Designing a nanobody against a MATH domain-containing protein

A helical surface that mixes oily and charged side chains poses a problem for a binder, which must cover the nonpolar groups without stranding the polar ones away from water. The site considered here, on a MATH domain-containing protein from Caenorhabditis remanei, is of this kind, with methionines and aromatic rings among glutamates and basic residues. Every structure and outcome described below comes from computation, and none has been measured.

Target sequence: MINDEYLESIAVVSMMLLDPEGFRRKMETDEEFRKKQMAWYEKQKAVYAEEERLEKEMKKKCNLKEKVEELDPKALEMAEKKKERNKRSRENKKKKKLIQKEAEAVKKMDSDANRSDEIRNIND

Starting nanobody: EVQLVESGGGLVEAGGSLRLSCVASGLYFPFYNMAWFRQVPGQEREFVSHIRSLTGSTYYADSVKGRFTISRDNAKNAMYLQMNELKPDDTAVYYCAAHLLIMRSPTDPGGYAFWGQGTQVTVSS

This is the structural model for those sequences.
Amino acid sequence: MINDEYLESIAVVSMMLLDPEGFRRKMETDEEFRKKQMAWYEKQKAVYAEEERLEKEMKKKCNLKEKVEELDPKALEMAEKKKERNKRSRENKKKKKLIQKEAEAVKKMDSDANRSDEIRNIND
Amino acid sequence: EVQLVESGGGLVEAGGSLRLSCVASGLYFPFYNMAWFRQVPGQEREFVSHIRSLTGSTYYADSVKGRFTISRDNAKNAMYLQMNELKPDDTAVYYCAAHLLIMRSPTDPGGYAFWGQGTQVTVSS
Repeated sequence: MINDEYLESIAVVSMMLLDPEGFRRKMETDEEFRKKQMAWYEKQKAVYAEEERLEKEMKKKCNLKEKVEELDPKALEMAEKKKERNKRSRENKKKKKLIQKEAEAVKKMDSDANRSDEIRNIND
Repeated sequence: EVQLVESGGGLVEAGGSLRLSCVASGLYFPFYNMAWFRQVPGQEREFVSHIRSLTGSTYYADSVKGRFTISRDNAKNAMYLQMNELKPDDTAVYYCAAHLLIMRSPTDPGGYAFWGQGTQVTVSS
């Protein structure tokens, strides 16, 4: 639920990269699919238009025109790093829950560490 | 199959003009950012110009600013490069390239997922 827009963006980008012809064909032949992807597209358009507006305001404020142009590639890189960090954070939360479950299982086995001939994967 | 097909290259005298075209097939063109790169044998591909899908914003390498104009026509699945005031240093193979909406690295060729086979532009002195 958190970052649903981010997950949707990954899904769209993945289809466009891995199966561009299939994506194009569904856009052309499947009205429900097309409506969904166009809604996503319009959301991205609004986001980028707002980012461009903010960049213009920063240029007016501090004569950052040259630095803003240098930051455009960095802004994309930072957005990709932010998405990667969010993905990593969710994965870390899942890992922490799994580790806690394993630690609780080991704790219930008490001091049987010498019989730890198996570390059970608590993959329910 | 995704294809990006460049055309419009050729031999031209210094100071002349050429218009390159790139026609895309196999992809949903309106969702892709598009760019032109160029390459001289023995050198890395050099960024020339970029046009964003979402905003239509354009960006140019300093060496071509004021002389080259990029445009796109989504109804025709096409991108164009109008090249004016051509110089011998503009001689190169020109490549059409496409990259994904959220992966914007306009000057880095490594950020582009799809490439054409190129069209030769030769500017004689």

Residues are numbered sequentially along each chain, not by an antibody scheme. At the start, the binder's first recognition loop, CDR1, lies against target residues including Met16, Phe23 and Met27. CDR2 follows the target from Tyr41 to Glu52, and CDR3 reaches target Val13, Leu17 and Trp40, among others. Each mutant is made from, and compared with, the best design so far, called the template. All changes are in the binder.

1. Tyrosine 28 to aspartate, phenylalanine 31 to tyrosine and serine 57 to aspartate are made together. In CDR1, Tyr28 rests on target Phe23, Arg24 and Met27, and Phe31 sits among target Met16, Phe23, Met27, Gln37, Met38, Trp40 and Tyr41. In CDR2, Ser57 hydrogen-bonds to target Glu52. The mutant ranks far lower, with no reliable placement on the target. Lost nonpolar packing and repulsion from Glu52 are both plausible causes.

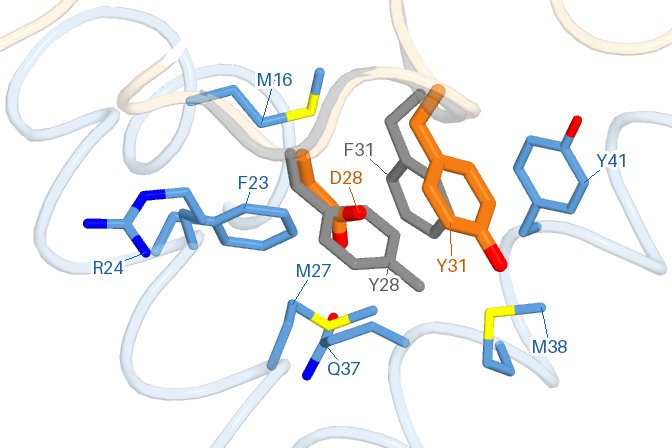
Phenylalanine 31 to tyrosine and tyrosine 28 to aspartate are overlaid on the template's pose, with old side chains gray, new ones orange, and target residues including Met16, Phe23 and Met27 blue. Throughout, dashed lines are the polar contacts of just the one model drawn; the description keeps to bonds found in a majority of the models.

2. Tyrosine 28 to glutamate and serine 57 to tyrosine alter the ring beside target Phe23 and the hydroxyl bonded to target Glu52. The pair is expected to hurt greatly. The resulting complex is too uncertain to read, but a carboxylate is probably a poor substitute for a ring on this largely nonpolar patch.

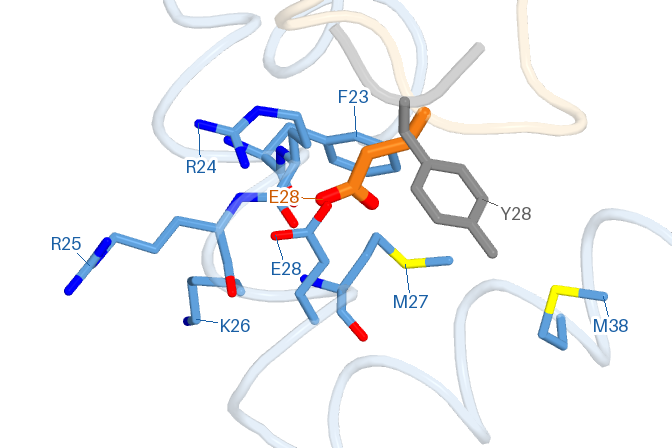
Tyrosine 28 to glutamate is overlaid on the template's pose near target Phe23, Arg24 and Met27.

3. Leucine 27 to glycine in CDR1 accompanies threonine 55 to tryptophan in CDR2. Leu27 only grazes target Pro20 and Arg24, while Thr55 touches target Tyr48 and hydrogen-bonds to Glu52. The modelled interface deteriorates. Trp55 lies against target Lys45 and Tyr48 without that bond, the binder shifts, and its Glu1 and Tyr32 lose hydrogen bonds too. The larger ring may not repay these polar losses.

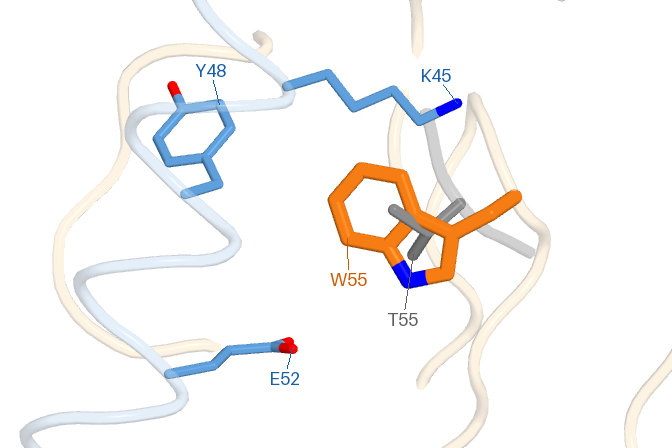
Threonine 55 to tryptophan is shown in the mutant's pose beside target Lys45, Tyr48 and Glu52.

4. Phenylalanine 31 to tyrosine, now alone, adds a hydroxyl to the ring lodged among the target's methionines and aromatics. The modelled interaction gets much weaker. Tyr31 hydrogen-bonds to the backbone of target Gln37, but the binder moves and the ring loses target Met38 and Trp40. The pocket seems to fit phenylalanine too closely for a new hydrogen bond to offset the disturbance.

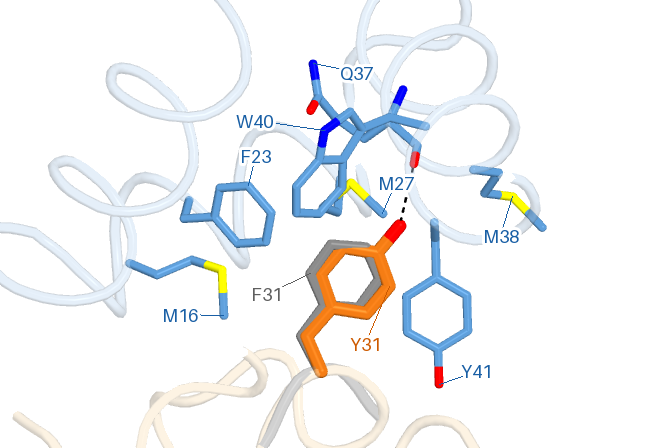
Phenylalanine 31 to tyrosine is shown in the mutant's pose among target Phe23, Gln37, Met38 and Trp40.

5. Proline 30 to leucine replaces a CDR1 residue that just brushes target Tyr41. This mutant ranks higher and becomes the template. The binder repositions, with Leu30 against target Met38 and Tyr41. The longer side chain probably covers nonpolar surface at the pocket's rim, though releasing proline's backbone constraint could also contribute.

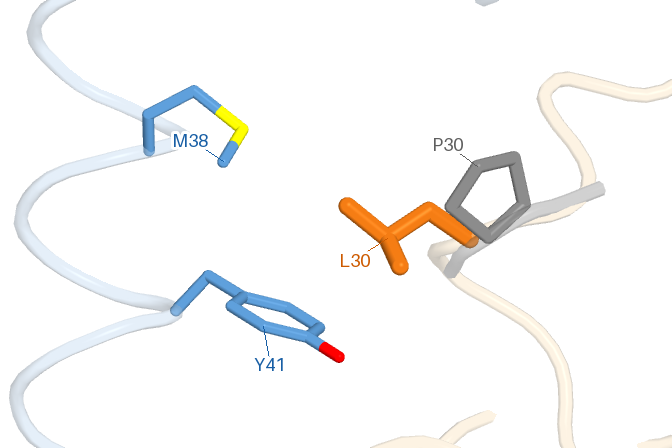
Proline 30 to leucine is shown in the mutant's pose with target Met38 and Tyr41.

6. Leucine 100 to alanine and threonine 107 to proline both fall in CDR3, where Leu100 touches target Met16 and Leu17 and Thr107 has no lasting contact. The ranking is about the same, so neither is kept. Ala100 meets target Val13 and Leu17, Pro107 stays clear, and binder Phe31 gains target Val12. Leucine's bulk appears dispensable here.

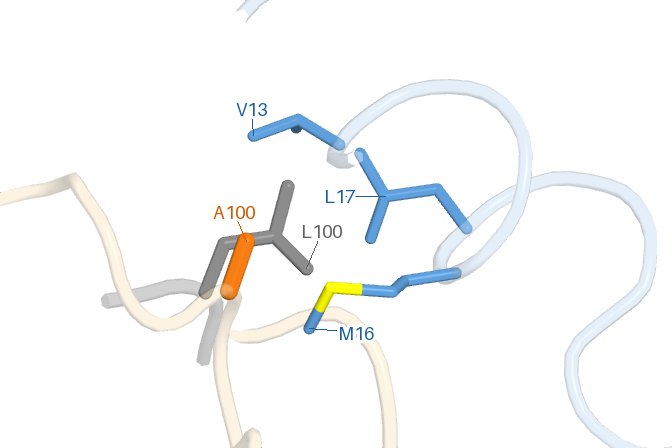
Leucine 100 to alanine is drawn beside target Val13, Met16 and Leu17.

7. Phenylalanine 31 to isoleucine and tyrosine 32 to glutamine change the pocket residue and its neighbor, which hydrogen-bonds to the backbone of target Met16. The modelled interface deteriorates severely, and no dependable arrangement emerges. Removing both rings may deprive CDR1 of its fit, but their shares cannot be separated.

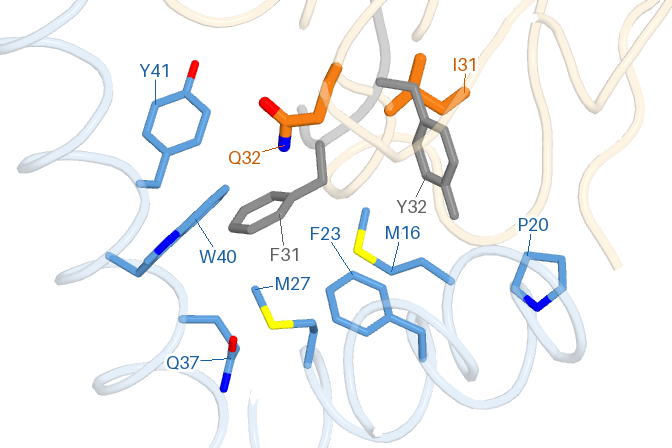
Phenylalanine 31 to isoleucine and tyrosine 32 to glutamine are overlaid on the template's pose near target Met16, Pro20 and Phe23.

8. Phenylalanine 31 to leucine, in the pocket, comes with methionine 103 to leucine, at a CDR3 position lacking persistent target contact. These changes are expected to hurt. Leu31 retains target Met16, Phe23 and Tyr41 but loses Met27, Gln37, Met38 and Trp40, and Leu103 adds no contact. Being nonpolar is apparently not enough to fill this pocket.

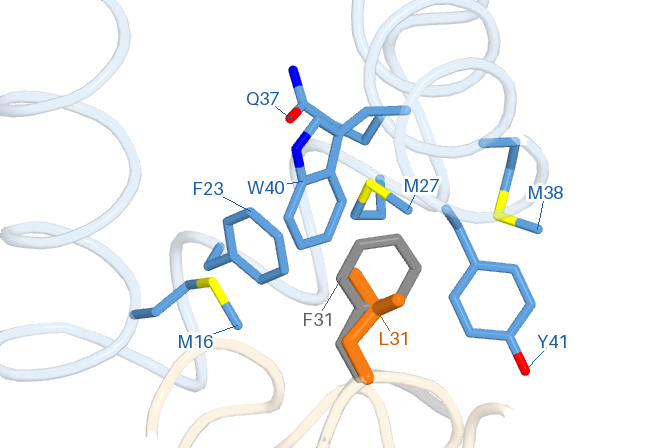
Phenylalanine 31 to leucine is drawn among target Met16, Phe23, Met27, Trp40 and Tyr41.

9. Glycine 26 to arginine, leucine 30 to phenylalanine and leucine 101 to isoleucine span CDR1 and CDR3. Gly26 bonds backbone to backbone with target Glu21, Leu30 touches target Met38 and Tyr41, and Leu101 touches target Trp40 and Tyr41. The modelled interaction is essentially unchanged, and the template stays. Arg26 forms a salt bridge with Glu21 and Ile101 keeps both aromatic partners, but Phe30 loses Met38 and binder Tyr32 loses its hydrogen bond. Gains and losses may cancel.

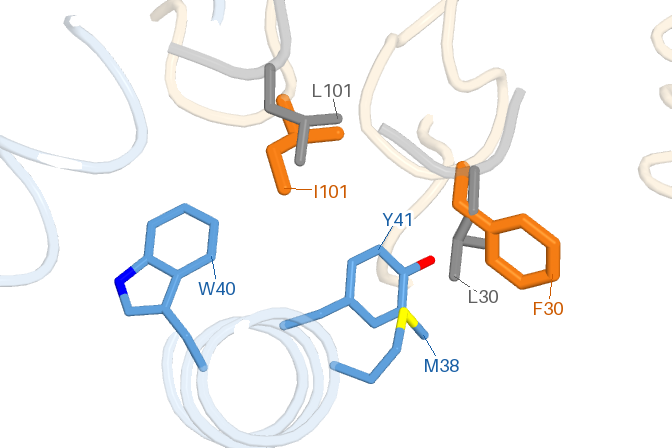
Leucine 101 to isoleucine and leucine 30 to phenylalanine appear with target Met38, Trp40 and Tyr41.

10. Glycine 26 to asparagine, leucine 30 to isoleucine and phenylalanine 31 to aspartate affect the backbone link to target Glu21, the rim and the pocket. The mutant ranks lower. Asn26 touches Glu21, Ile30 keeps only target Tyr41, and Asp31 hydrogen-bonds to Tyr41 while touching target Met16 and Phe23. The binder shifts, gaining some hydrogen bonds but losing those from its Ser53. Putting a charge in an oily pocket is a likely cost.

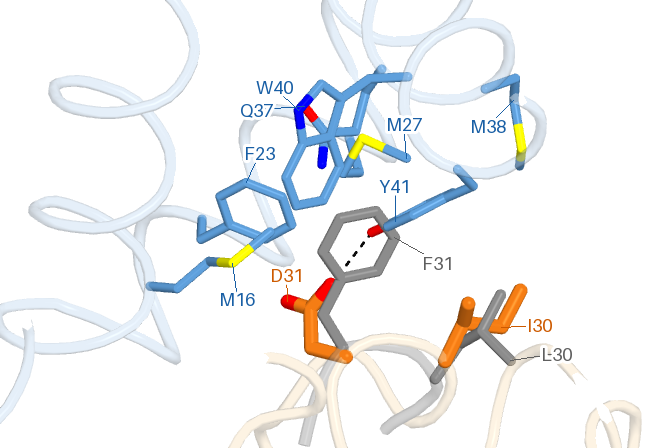
Phenylalanine 31 to aspartate and leucine 30 to isoleucine appear with target Met16, Phe23, Met38 and Tyr41.

11. Leucine 54 to glycine removes a CDR2 side chain lying on target Tyr41, Gln44, Lys45 and Tyr48, while leucine 100 to threonine shortens the one on target Met16 and Leu17. The modelled interface improves, and both changes enter the template. The Gly54 backbone hydrogen-bonds to Tyr41, Thr100 adds target Val13, and binder Phe31 reaches target Val12. Losses include the salt bridge from binder Arg52 to target Glu52 and the backbone bond from binder Ser53. Smaller residues may let the loops settle closer, though neither change can be credited alone.

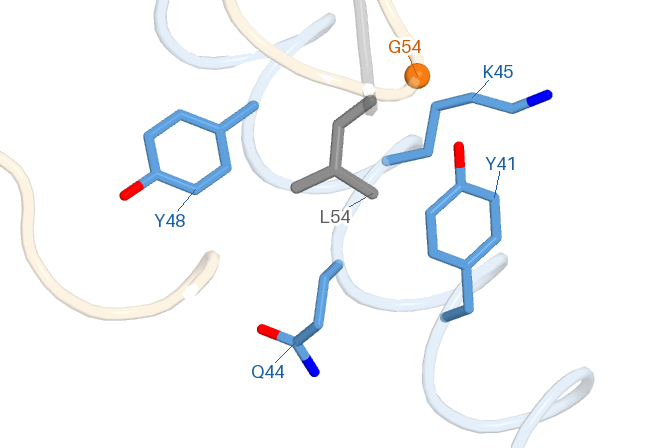
Leucine 54 to glycine is drawn against target Tyr41, Gln44, Lys45 and Tyr48.

12. Glycine 111 to alanine adds a methyl group at a CDR3 position with no regular target partner. The ranking hardly moves, and the template is retained. Although the binder shifts, Ala111 also finds no partner, which may explain the indifference.

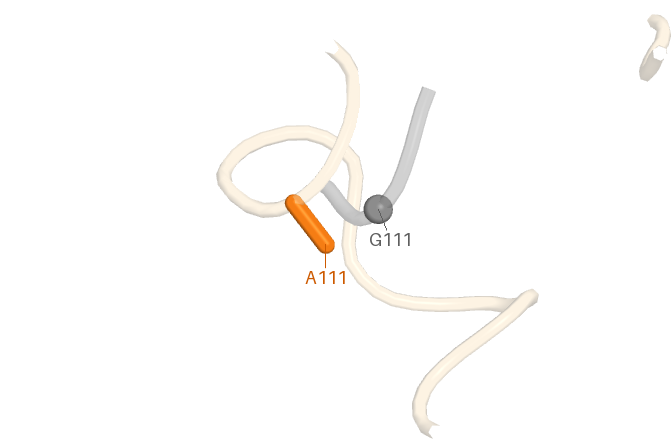
Glycine 111 to alanine is shown with no target residue near enough to draw.

13. Phenylalanine 31 to isoleucine, in the pocket, is paired with threonine 55 to phenylalanine, where Thr55 now touches target Ala49. The combination is expected to hurt badly, and the binder cannot be placed with confidence. A branched side chain probably cannot reproduce the flat ring's fit, although bulk at position 55 may also matter.

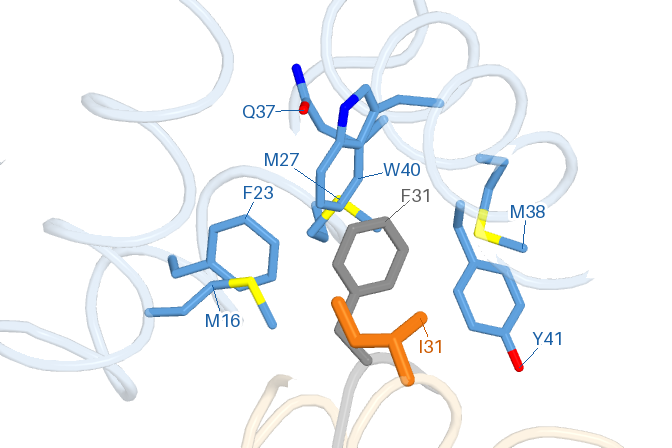
Phenylalanine 31 to isoleucine is drawn among target Met16, Phe23, Trp40 and Tyr41.

14. Glycine 54 to arginine joins isoleucine 102 to valine. Gly54 bonds through its backbone to target Tyr41, and Ile102 in CDR3 touches target Val13 and Trp40. The modelled interaction gets far weaker. In a shifted pose, Arg54 lies along target Tyr41, Gln44 and Lys45 without the bond, and Val102 loses Trp40. Crowding, like charges beside Lys45 and the shorter reach of valine could each contribute.

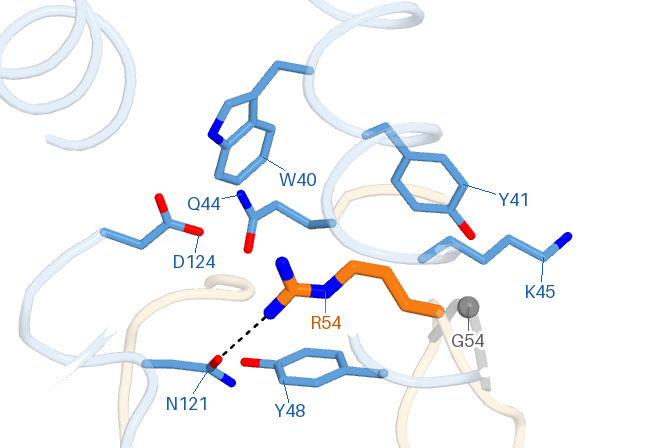
Glycine 54 to arginine is shown in the mutant's pose near target Tyr41, Gln44, Lys45 and Tyr48.

15. Tyrosine 28 to arginine and leucine 30 to tyrosine replace the residues covering target Phe23, Arg24 and Met27, and target Met38 and Tyr41, respectively. The mutant ranks much lower and yields no trustworthy pose. As with the acidic replacements, exchanging the position 28 ring for a charge may be costly, but that exchange is not isolated.

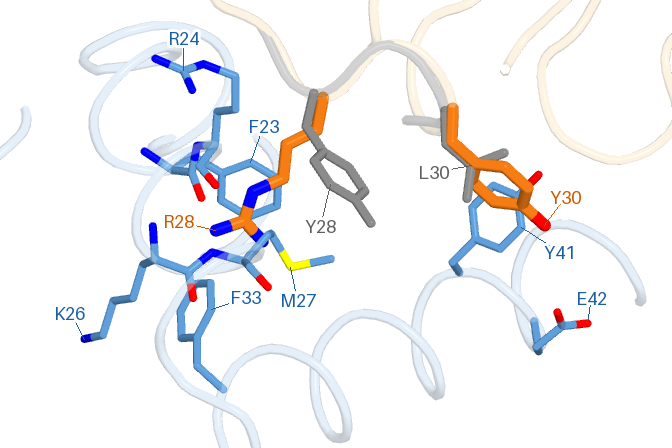
Tyrosine 28 to arginine and leucine 30 to tyrosine are overlaid on the template's pose near target Phe23, Arg24, Met27 and Tyr41.

16. Leucine 101 to valine, glycine 110 to serine and glycine 111 to alanine all lie in CDR3. Leu101 touches target Trp40 and Tyr41 and now bonds through its backbone to target Tyr48, while neither glycine holds a contact. The modelled interaction gets stronger, and all three are carried forward. Val101 keeps the packing without the bond, binder Tyr59 gains a hydrogen bond to Tyr48, and Ser110 and Ala111 remain off the interface. The loop may sit better, but the contacts do not clearly explain the gain.

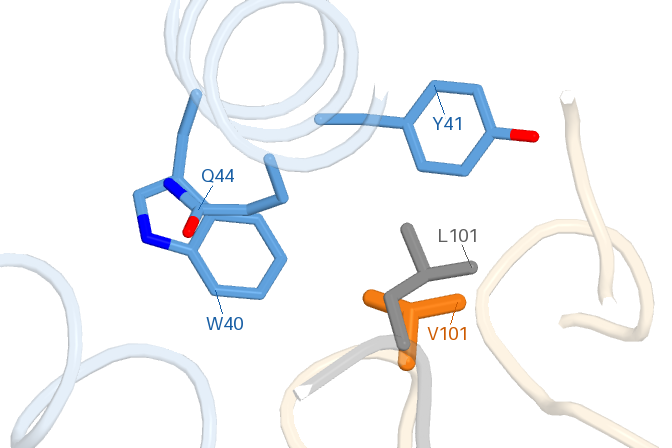
Leucine 101 to valine is drawn beside target Trp40, Tyr41 and Gln44.

17. Leucine 30 to phenylalanine comes with serine 53 to threonine and serine 57 to threonine. Leu30 covers target Met38 and Tyr41, and the CDR2 serines hydrogen-bond to target Tyr41 and Glu52, respectively. The modelled interface deteriorates sharply. Phe30 keeps both partners, but neither threonine preserves its bond, and the displaced binder loses the link from its Tyr59 to target Tyr48. Since Phe30 is tolerated in mutant 9, the added methyl groups are the likelier cause.

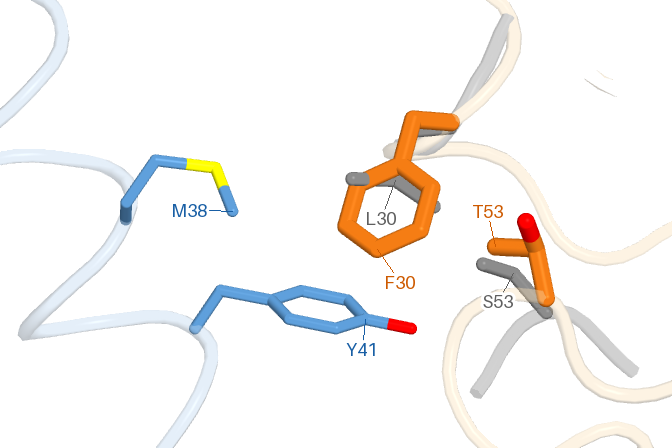
Leucine 30 to phenylalanine and serine 53 to threonine appear with target Met38 and Tyr41.

The best design overall is mutant 16, which ranks far higher than the start and has a confidently predicted interface. It carries Leu30, Gly54, Thr100, Val101, Ser110 and Ala111.

Final nanobody: EVQLVESGGGLVEAGGSLRLSCVASGLYFLFYNMAWFRQVPGQEREFVSHIRSGTGSTYYADSVKGRFTISRDNAKNAMYLQMNELKPDDTAVYYCAAHTVIMRSPTDPSAYAFWGQGTQVTVSS

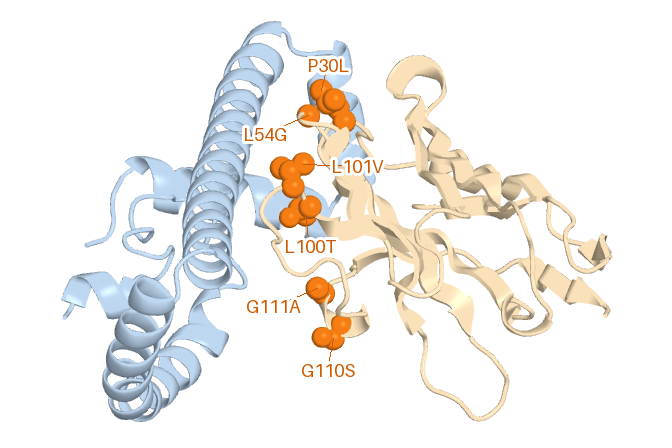
The whole final complex shows the target in pale blue and the binder in pale orange, with side chains that differ from the start as orange spheres.

The predictions favor a binder anchored by phenylalanine at position 31, in the pocket lined by target Met16, Phe23, Met27, Met38, Trp40 and Tyr41. Beside it they favor leucine at 30 and, on less direct evidence, tyrosine at 28. In CDR2 they favor small residues, namely Ser53, Gly54, Thr55 and Ser57, which together with Tyr59 provide hydrogen bonds to target Tyr41, Tyr48 and Glu52. In CDR3, compact Thr100 and Val101, alongside Ile102, suit the nonpolar surface around target Val13, Leu17 and Trp40.

The predictions argue against replacing binder Phe31, even with tyrosine. They also disfavor charge at 28, bulk at 54 or 55, and branching at 53 and 57, though these warnings rest on combined changes. Throughout, close fit appears to count for more than an added hydrogen bond or salt bridge.